# A helical minibinder for a putative restriction endonuclease domain

We started from a 64-residue helical minibinder set against a putative restriction endonuclease domain-containing protein from Bacteroidota.

The target: MAIPKLKTDKFTYADYLTWNDDKRWEIIDGYIYDMNTSPKRKHQSISGNLSVLFSNFLKVKKCKVYIAPFDVCLCEKNESDEEIENVVQPDISIFCDTSKLNDNGAKGSPDLIIEILSESTYKKDLGVKLILYQKYAVKEYWLVDPNTDSLTVYKLDLFGRYQIEKEYTKNEKVIVGIFPELKININELFEE

The starting binder: GLTLTERIRRFQRIVLNMLRVSDEISEEKGVDYDDLLEEFREVLDDFDDDEDDAYIERVKERYA

Predicted structure:
């Protein structure tokens, strides 16, 4: 089957790997979400700025940074492709356990995910994705709002629950929780 | 109508309230936290910008 079934059907990573219709899809709890809205110029600029910032910091370190499109399976270690029901393409993902990486993307949770909000995606990013990333213990989750030039940071507490660490705006500095030595001025995310 | 920024902040608050309520119900009634989140997840997929957060109170009443 080269085309996804109706939205009410559940799909797996095994199904995802058979799709060749030139569309991009995410699977969240087995349900498909269309990824065909093209990002706007500012979204691309923020993504590029973040990619450069993390790539420069990570040059001599074991952790790796990736930008969308990059397939990330959120799964248990023992799940087969036929059991995996969560396939996402975060705007930016950072993995410090490189054993999760493979030729197709990653299997296992990133340590940091960054999503850049848009009118078409904010409910997914703030809703089902927040719940999903908490469930799979993504240590830190960043939501970048290009409309207000702001950043909201969620960090897992000791009980595996996200807490808003802080909302950051112009001229403020964020310390990246998974990299305590990395301090970023928020202005750097939004400058062109 | 609400601006995009206002819609984003309102939705963020609603989701955070749902997470807090889920944690409270789980602790007080012994209901599984992940089952409560699954229930909220289903509503969030259909959430309309015009809806209020009275839905949270309906869930609390179910487990009262």
């Amino acid at each position: 089957m080269a085309i996804p079934k109706l939205k009410t059907d559940k799909f797996t990573y095994a199904d995802y790997l058979t799709w060749n219709d030139d569309k991009r899809w995410e699977i969240i709890d087995g349900y498909i979400y269309d990824m065909n809205t093209s990002p706007k110029r500012k979204h691309q600029s923020i993504s590029g700025n973040l990619s450069v910032l993390f790539s420069n910091f990570l040059k001599v370190k074991k952790c790796k940074v990736y930008i969308a499109p990059f397939d990330v399976c959120l799964c248990e270690k023992n799940e087969s492709d036929e059991e995996i029901e969560n396939v996402v393409q975060p705007d930016i993902s950072i993995f410090c356990d490189t054993s999760k990486l493979n030729d197709n993307g990653a299997k296992g949770s990133p340590d940091l995910i960054i999503e850049i909000l848009s009118e078409s995606t904010y409910k997914k990013d703030l809703g089902v994705k927040l719940i999903l990333y908490q469930k799979y213990a993504v240590k830190e989750y960043w939501l970048v709002d290009p409309n207000t030039d702001s950043l909201t940071v969620y960090k897992l507490d000791l009980f595996g629950r996200y807490q808003i660490e802080k909302e950051y705006t112009k001229n403020e500095k964020v310390i990246v929780g998974i990299f305590p030595e990395l301090k970023i001025n928020i202005n750097e995310l939004f400058e062109e | 109508g609400l601006t995009l920024t206002e819609r984003i902040r309102r939705f963020q608050r609603i989701v955070l309230n749902m997470l807090r309520v889920s944690d409270e119900i789980s602790e007080e009634k012994g209901v599984d936290y992940d089952d409560l989140l699954e229930e909220f997840r289903e509503v969030l997929d259909d959430f309309d910008d015009d809806e209020d957060d009275a839905y949270i109170e309906r869930v609390k009443e179910r487990y009262a």

Every structure and outcome here came from a computational prediction, and none from an experiment.

The binder's first helix lay along a target helix, with F11 nestled among the target's Y122, K123, L126 and G127. Nearby, binder Q12 hydrogen-bonded to target Y154, while binder R7, R9 and D23 formed salt bridges with target E119, E167 and R161, respectively. The second helix brought L37, R41 and L44 against the target's I131, V128 and G127, and the third offered D49 to target Y122 and K123. Each mutant was built on the running best, initially this design, and compared with it.

## 1. R41W

In the R41W mutant, predicted recognition of the target was poorer than in the running best. The arginine, on the second helix, had rested against target D29, Y31 and V128 and formed a salt bridge with D29. Tryptophan kept V128 and reached I131, but gave up D29 and Y31. The new hydrophobic contact apparently could not pay for the lost charge pair, so arginine stayed.

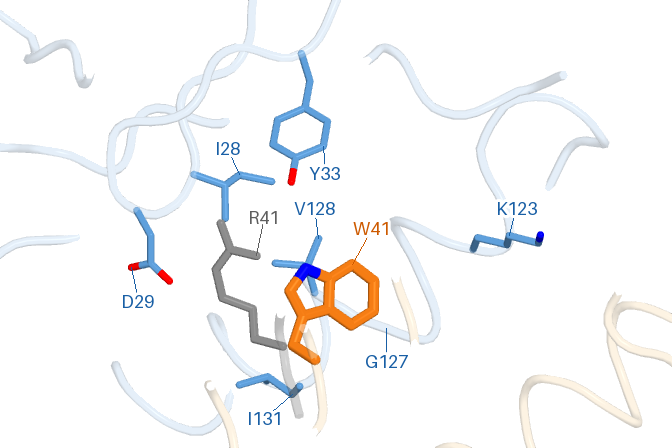
R41W near target D29, V128 and I131, with the old side chain gray, the new one orange and target residues blue. In every panel, a dashed line is a polar contact in that particular model; the text counts only contacts that most of the models share.

## 2. Q12R and Y33F

The binder with Q12R and Y33F was a weaker predicted hit than the running best. Arginine 12 still touched target L126, but traded the hydrogen bond to Y154 for one to T152 and a salt bridge with E167, which binder R9 lost. On the binder's second helix, F33 stayed against target R161 but lacked the hydroxyl that had bonded to Q134. Binder D46 gained a salt bridge with target K7. This pair alone could not tell us which substitution cost more, and neither was kept.

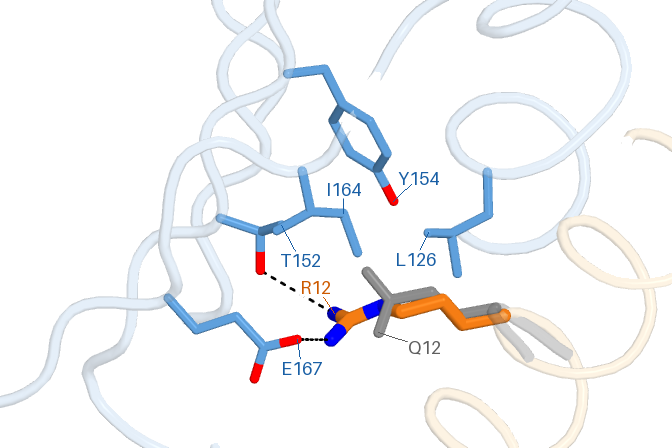
Q12R beside target L126, T152, Y154 and E167.

## 3. Q12R and E38H

With Q12R and E38H, the mutant was expected to bind about as well as the running best. Arginine again took target E167 from binder R9, exchanging one salt bridge for another. Histidine 38, on the second helix, removed a negative charge near target D29 but found no lasting partner, and binder V15 picked up target G127. This cast suspicion on Y33F in the previous mutant, although E38H might have masked a cost of Q12R. Neither substitution went forward.

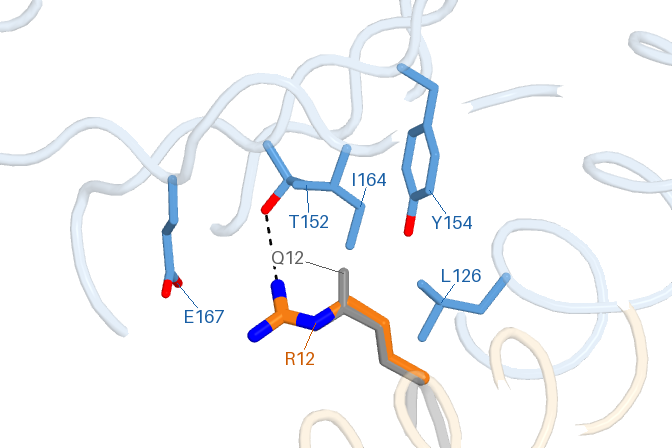
Q12R with target T152, Y154 and E167 around it.

## 4. Q12Y and L44K

For Q12Y with L44K, the model expected binding to fall sharply. Tyrosine 12 lay against target L126, Y154 and I164, without glutamine's hydrogen bond. On the second helix, leucine 44 had covered target G127, whereas lysine made no stable contact. Glycine leaves a helix surface open for a nonpolar partner, a role that suits a charged side chain poorly. Either substitution could have contributed, and both were dropped.

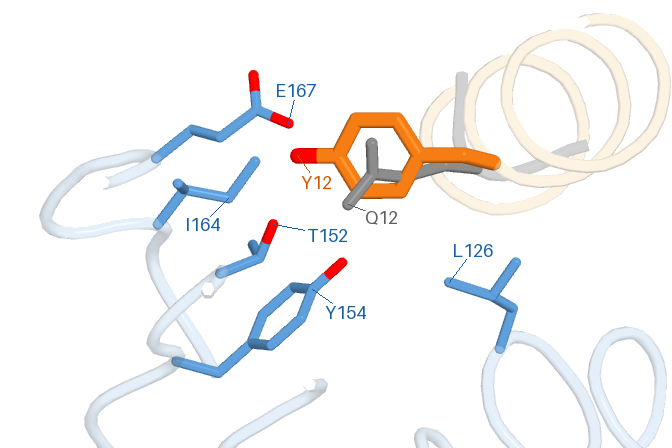
Q12Y next to target L126, Y154 and I164.

## 5. L4F and R7W

Following L4F and R7W, near the start of the first helix, the modelled complex was much less stable. Phenylalanine kept leucine's contacts with target E119 and Y122 and added S118 and N147. Tryptophan only grazed Y122 and forfeited arginine's salt bridge with E119, while binder F11 lost touch with Y122. The missing charge pair, crowding by the rings, or both may have been responsible. We moved on without them.

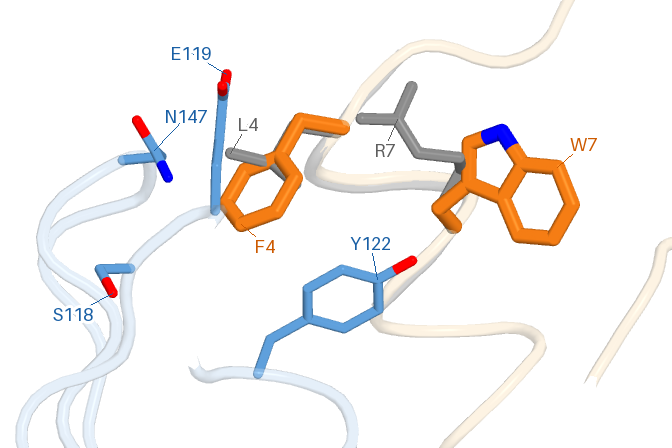
L4F and R7W by target S118, E119, Y122 and N147.

## 6. L19H

Consider L19H, which was predicted to worsen binding. Both side chains, on the first helix, merely brushed target L130, I131 and Q134, and the differences appeared on the second helix. Binder Y33 lost its bond to Q134, L37 left I131 and R41 left Y31, although R41 gained I131 and L44 gained V128. A polar ring in this largely nonpolar spot may have unsettled its neighbours. Leucine remained.

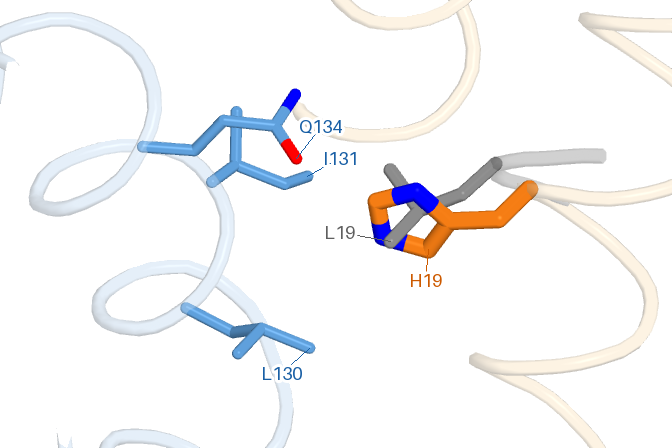
L19H facing target L130, I131 and Q134.

## 7. L16M and S26E

In the mutant carrying L16M and S26E, predicted recognition improved over the running best. Both positions lay on the first helix. Leucine 16 had touched target I164, and the longer, more flexible methionine reached Y154 as well. Serine 26 had lacked a regular partner, whereas glutamate joined binder D23 in pairing with target R161. Either gain was a plausible cause, and the two went forward together as the new running best.

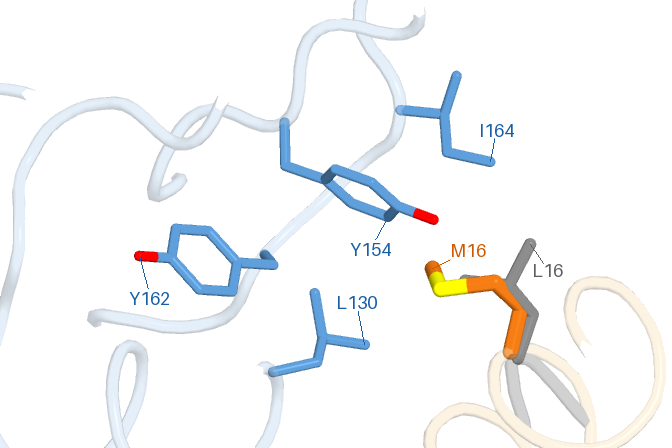
L16M alongside target Y154 and I164.

## 8. F11L

The binder with F11L came out as a weaker predicted hit than the running best. Leucine still met target Y122, K123 and L126, but no longer G127. Binder R7 gained contact with Y122 and I8 with L126, while V15 lost L126. The smaller side chain probably filled this site less well than a broad aromatic ring, and phenylalanine was retained.

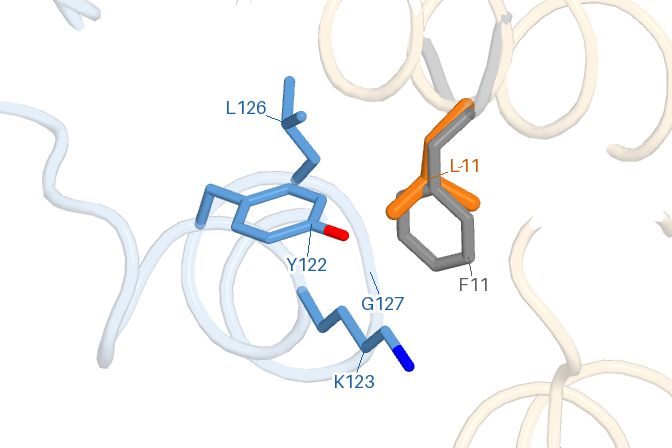
F11L among target Y122, K123, L126 and G127.

## 9. D34E and E42A

The D34E and E42A mutant was expected to bind about as tightly as the running best. Neither of these second-helix positions held a persistent target contact, before or after. Lengthening one acid and removing another evidently mattered little there, and the running best stood.

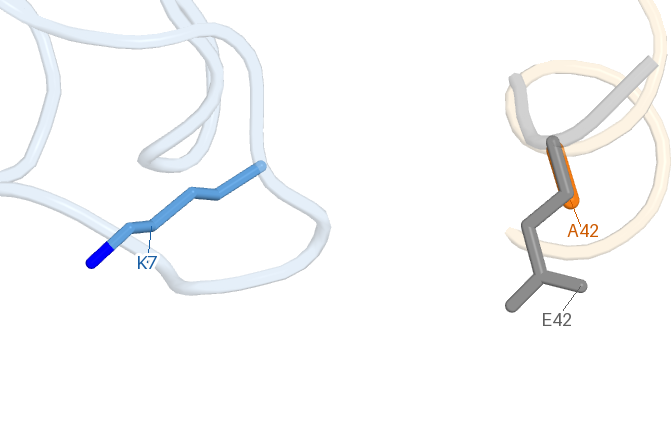
E42A in the vicinity of target K7.

## 10. D52L

For D52L, the model expected binding to rise substantially. Yet neither aspartate nor leucine, on the third helix, made sustained contact with the target. Elsewhere, binder L37 lost target I131, and the backbone of binder F47 lost its hydrogen bond to target K123. The contacts therefore did not explain the gain. Leucine favors helices more than aspartate does and may have steadied the binder's own fold, but that was only a guess. This mutant became the running best.

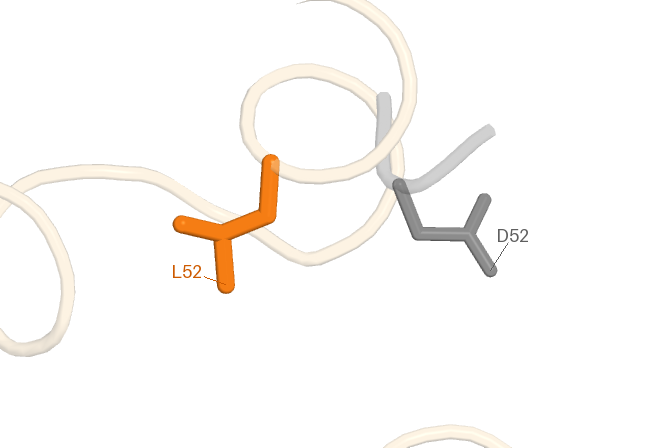
D52L, with no target residue near enough to be drawn.

## 11. E42W

Following E42W, the complex was predicted to be about equally stable. In the new running best, glutamate 42 hydrogen-bonded to target Y31. Tryptophan instead leaned on Y31 and target K5, apparently a fair exchange of a polar bond for surface contact. Glutamate stayed.

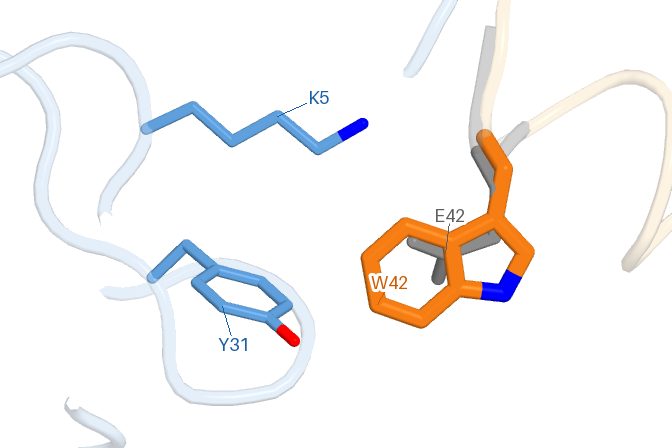
E42W beside target K5 and Y31.

## 12. L44H

Now take L44H, which was predicted to worsen binding greatly. Histidine kept leucine's contacts with target G127 and V128 and even added a hydrogen bond to the V128 backbone, while binder D45 stopped resting against target Y33. Burying a polar ring on this nonpolar patch probably cost more than the bond returned. We kept leucine.

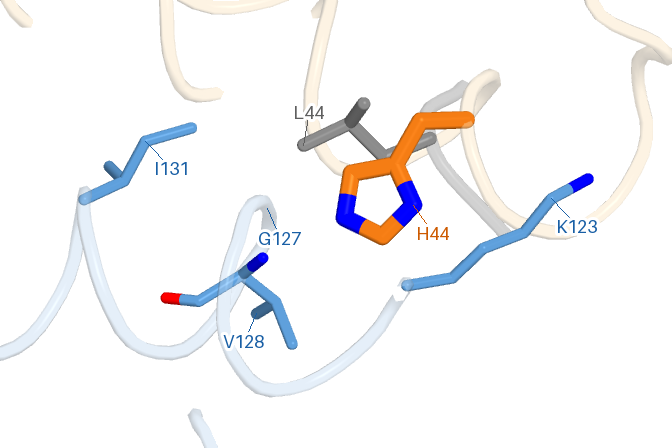
L44H against target G127 and V128.

## 13. M16I

In the M16I mutant, predicted recognition roughly equalled that of the running best. Isoleucine only skimmed target Y154 and I164, which methionine had contacted firmly, and binder Q12 lost its hydrogen bond to Y154. Neither methionine's reach nor that bond thus seemed essential. Methionine was left in place.

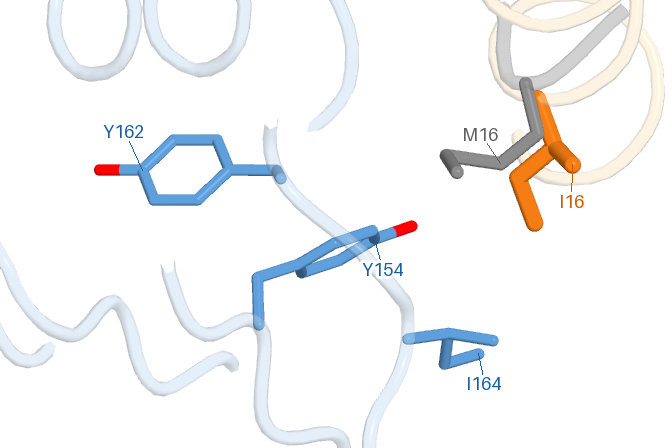
M16I near target Y154 and I164.

## 14. L44R

The binder with L44R was a far weaker predicted hit than the running best. Arginine abandoned leucine's place on target G127 and V128 and just grazed K123. Binder D45 lost its hold on target Y33, and R41 no longer lay against target D29, although I8 gained target L117. As with histidine, a polar side chain seemed ill suited to this patch, which suggested that lysine had contributed to the earlier loss too. Leucine again remained.

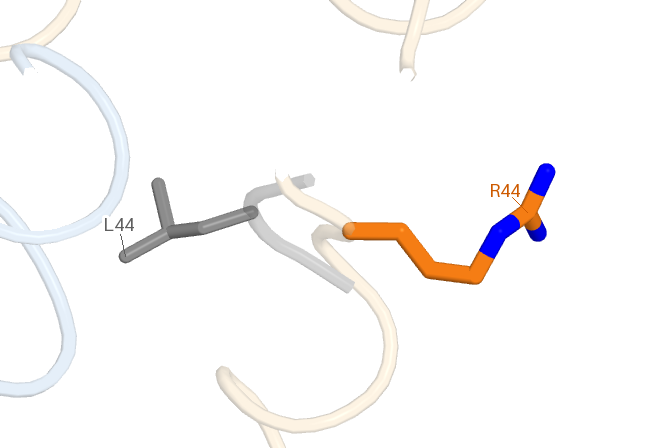
L44R, with the old binder laid onto the new pose and no target residue close enough to show.

## 15. F11W

The F11W mutant was expected to bind about as well as the running best. Tryptophan kept target Y122, K123 and L126, lost G127 and hydrogen-bonded to the K123 backbone, while binder M18 gained target I131. Leucine had also lost G127 but fared worse, so a large aromatic ring may have mattered more than that particular contact. Phenylalanine stayed.

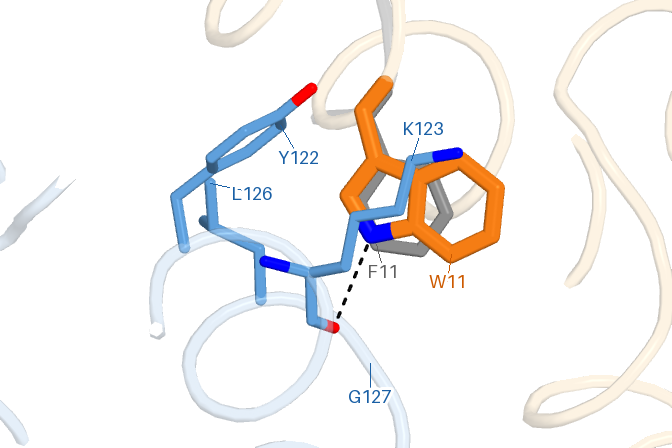
F11W surrounded by target Y122, K123, L126 and G127.

## 16. T5V and Q12M

For T5V with Q12M, the model expected binding to fall steeply, and the binder shifted on the target. Position 5, early in the first helix, moved from target T148 to L126. Position 12 left L126 and its Y154 hydrogen bond for G127, L130 and I131. Binder I8 gained L126 and R9 found target T152 and E165, but L4 and R7 lost target E119, and F11 lost Y122. Making both polar residues hydrophobic may have let the helix slide, though neither could be blamed alone. Both substitutions were discarded.

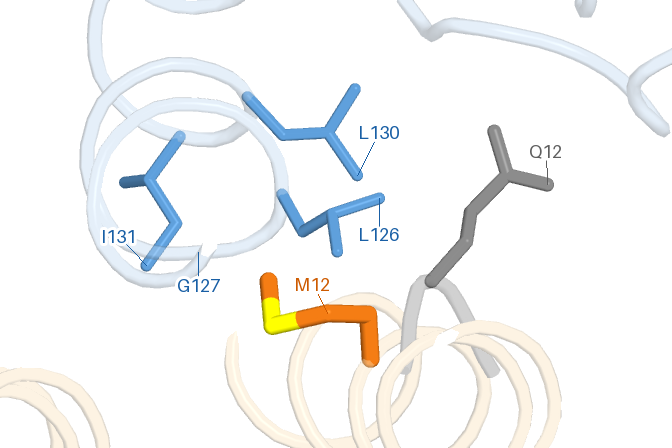
Q12M near target L126, G127, L130 and I131, with the old binder laid onto the new pose.

## The best design and what the target wanted

The overall best was mutant 10, carrying L16M, S26E and D52L. Its predicted binding was far better than that of the starting design, and its interface was modelled with confidence.

Its sequence: GLTLTERIRRFQRIVMNMLRVSDEIEEEKGVDYDDLLEEFREVLDDFDDDELDAYIERVKERYA

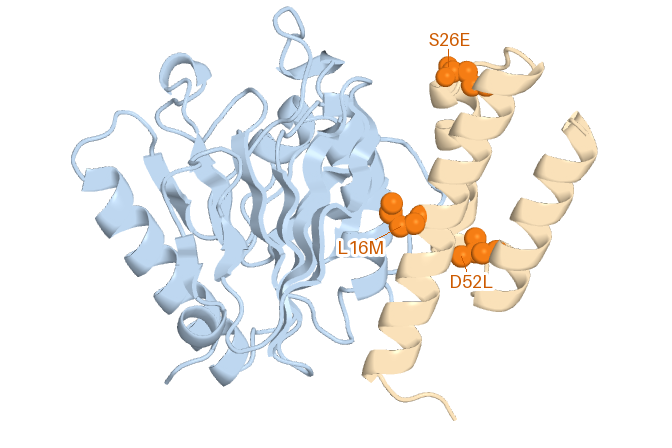
The final complex, with the target pale blue, the binder pale orange and the side chains that differ from the start as orange spheres.

The predictions favored a nonpolar core on the target's helix: an aromatic residue at binder position 11 against Y122, K123 and L126, leucine at 44 over G127 and V128, and leucine rather than histidine at 19 near L130. At binder position 16, methionine and isoleucine served about equally.

Around that core, they favored complementary charges, most clearly binder R41 opposite target D29. Binder R7 opposite target E119, and E26 joining D23 opposite target R161, were supported only by paired substitutions, as were polar residues at binder positions 5 and 12 and tyrosine at 33. Position 42 was tolerant, and leucine at 52 was strongly preferred to aspartate despite lying off the interface.

Above all, the predictions argued against polar or charged side chains at binder position 44, and also against shrinking position 11 to leucine or trading the salt-bridging arginines at 7 and 41 for bulky rings.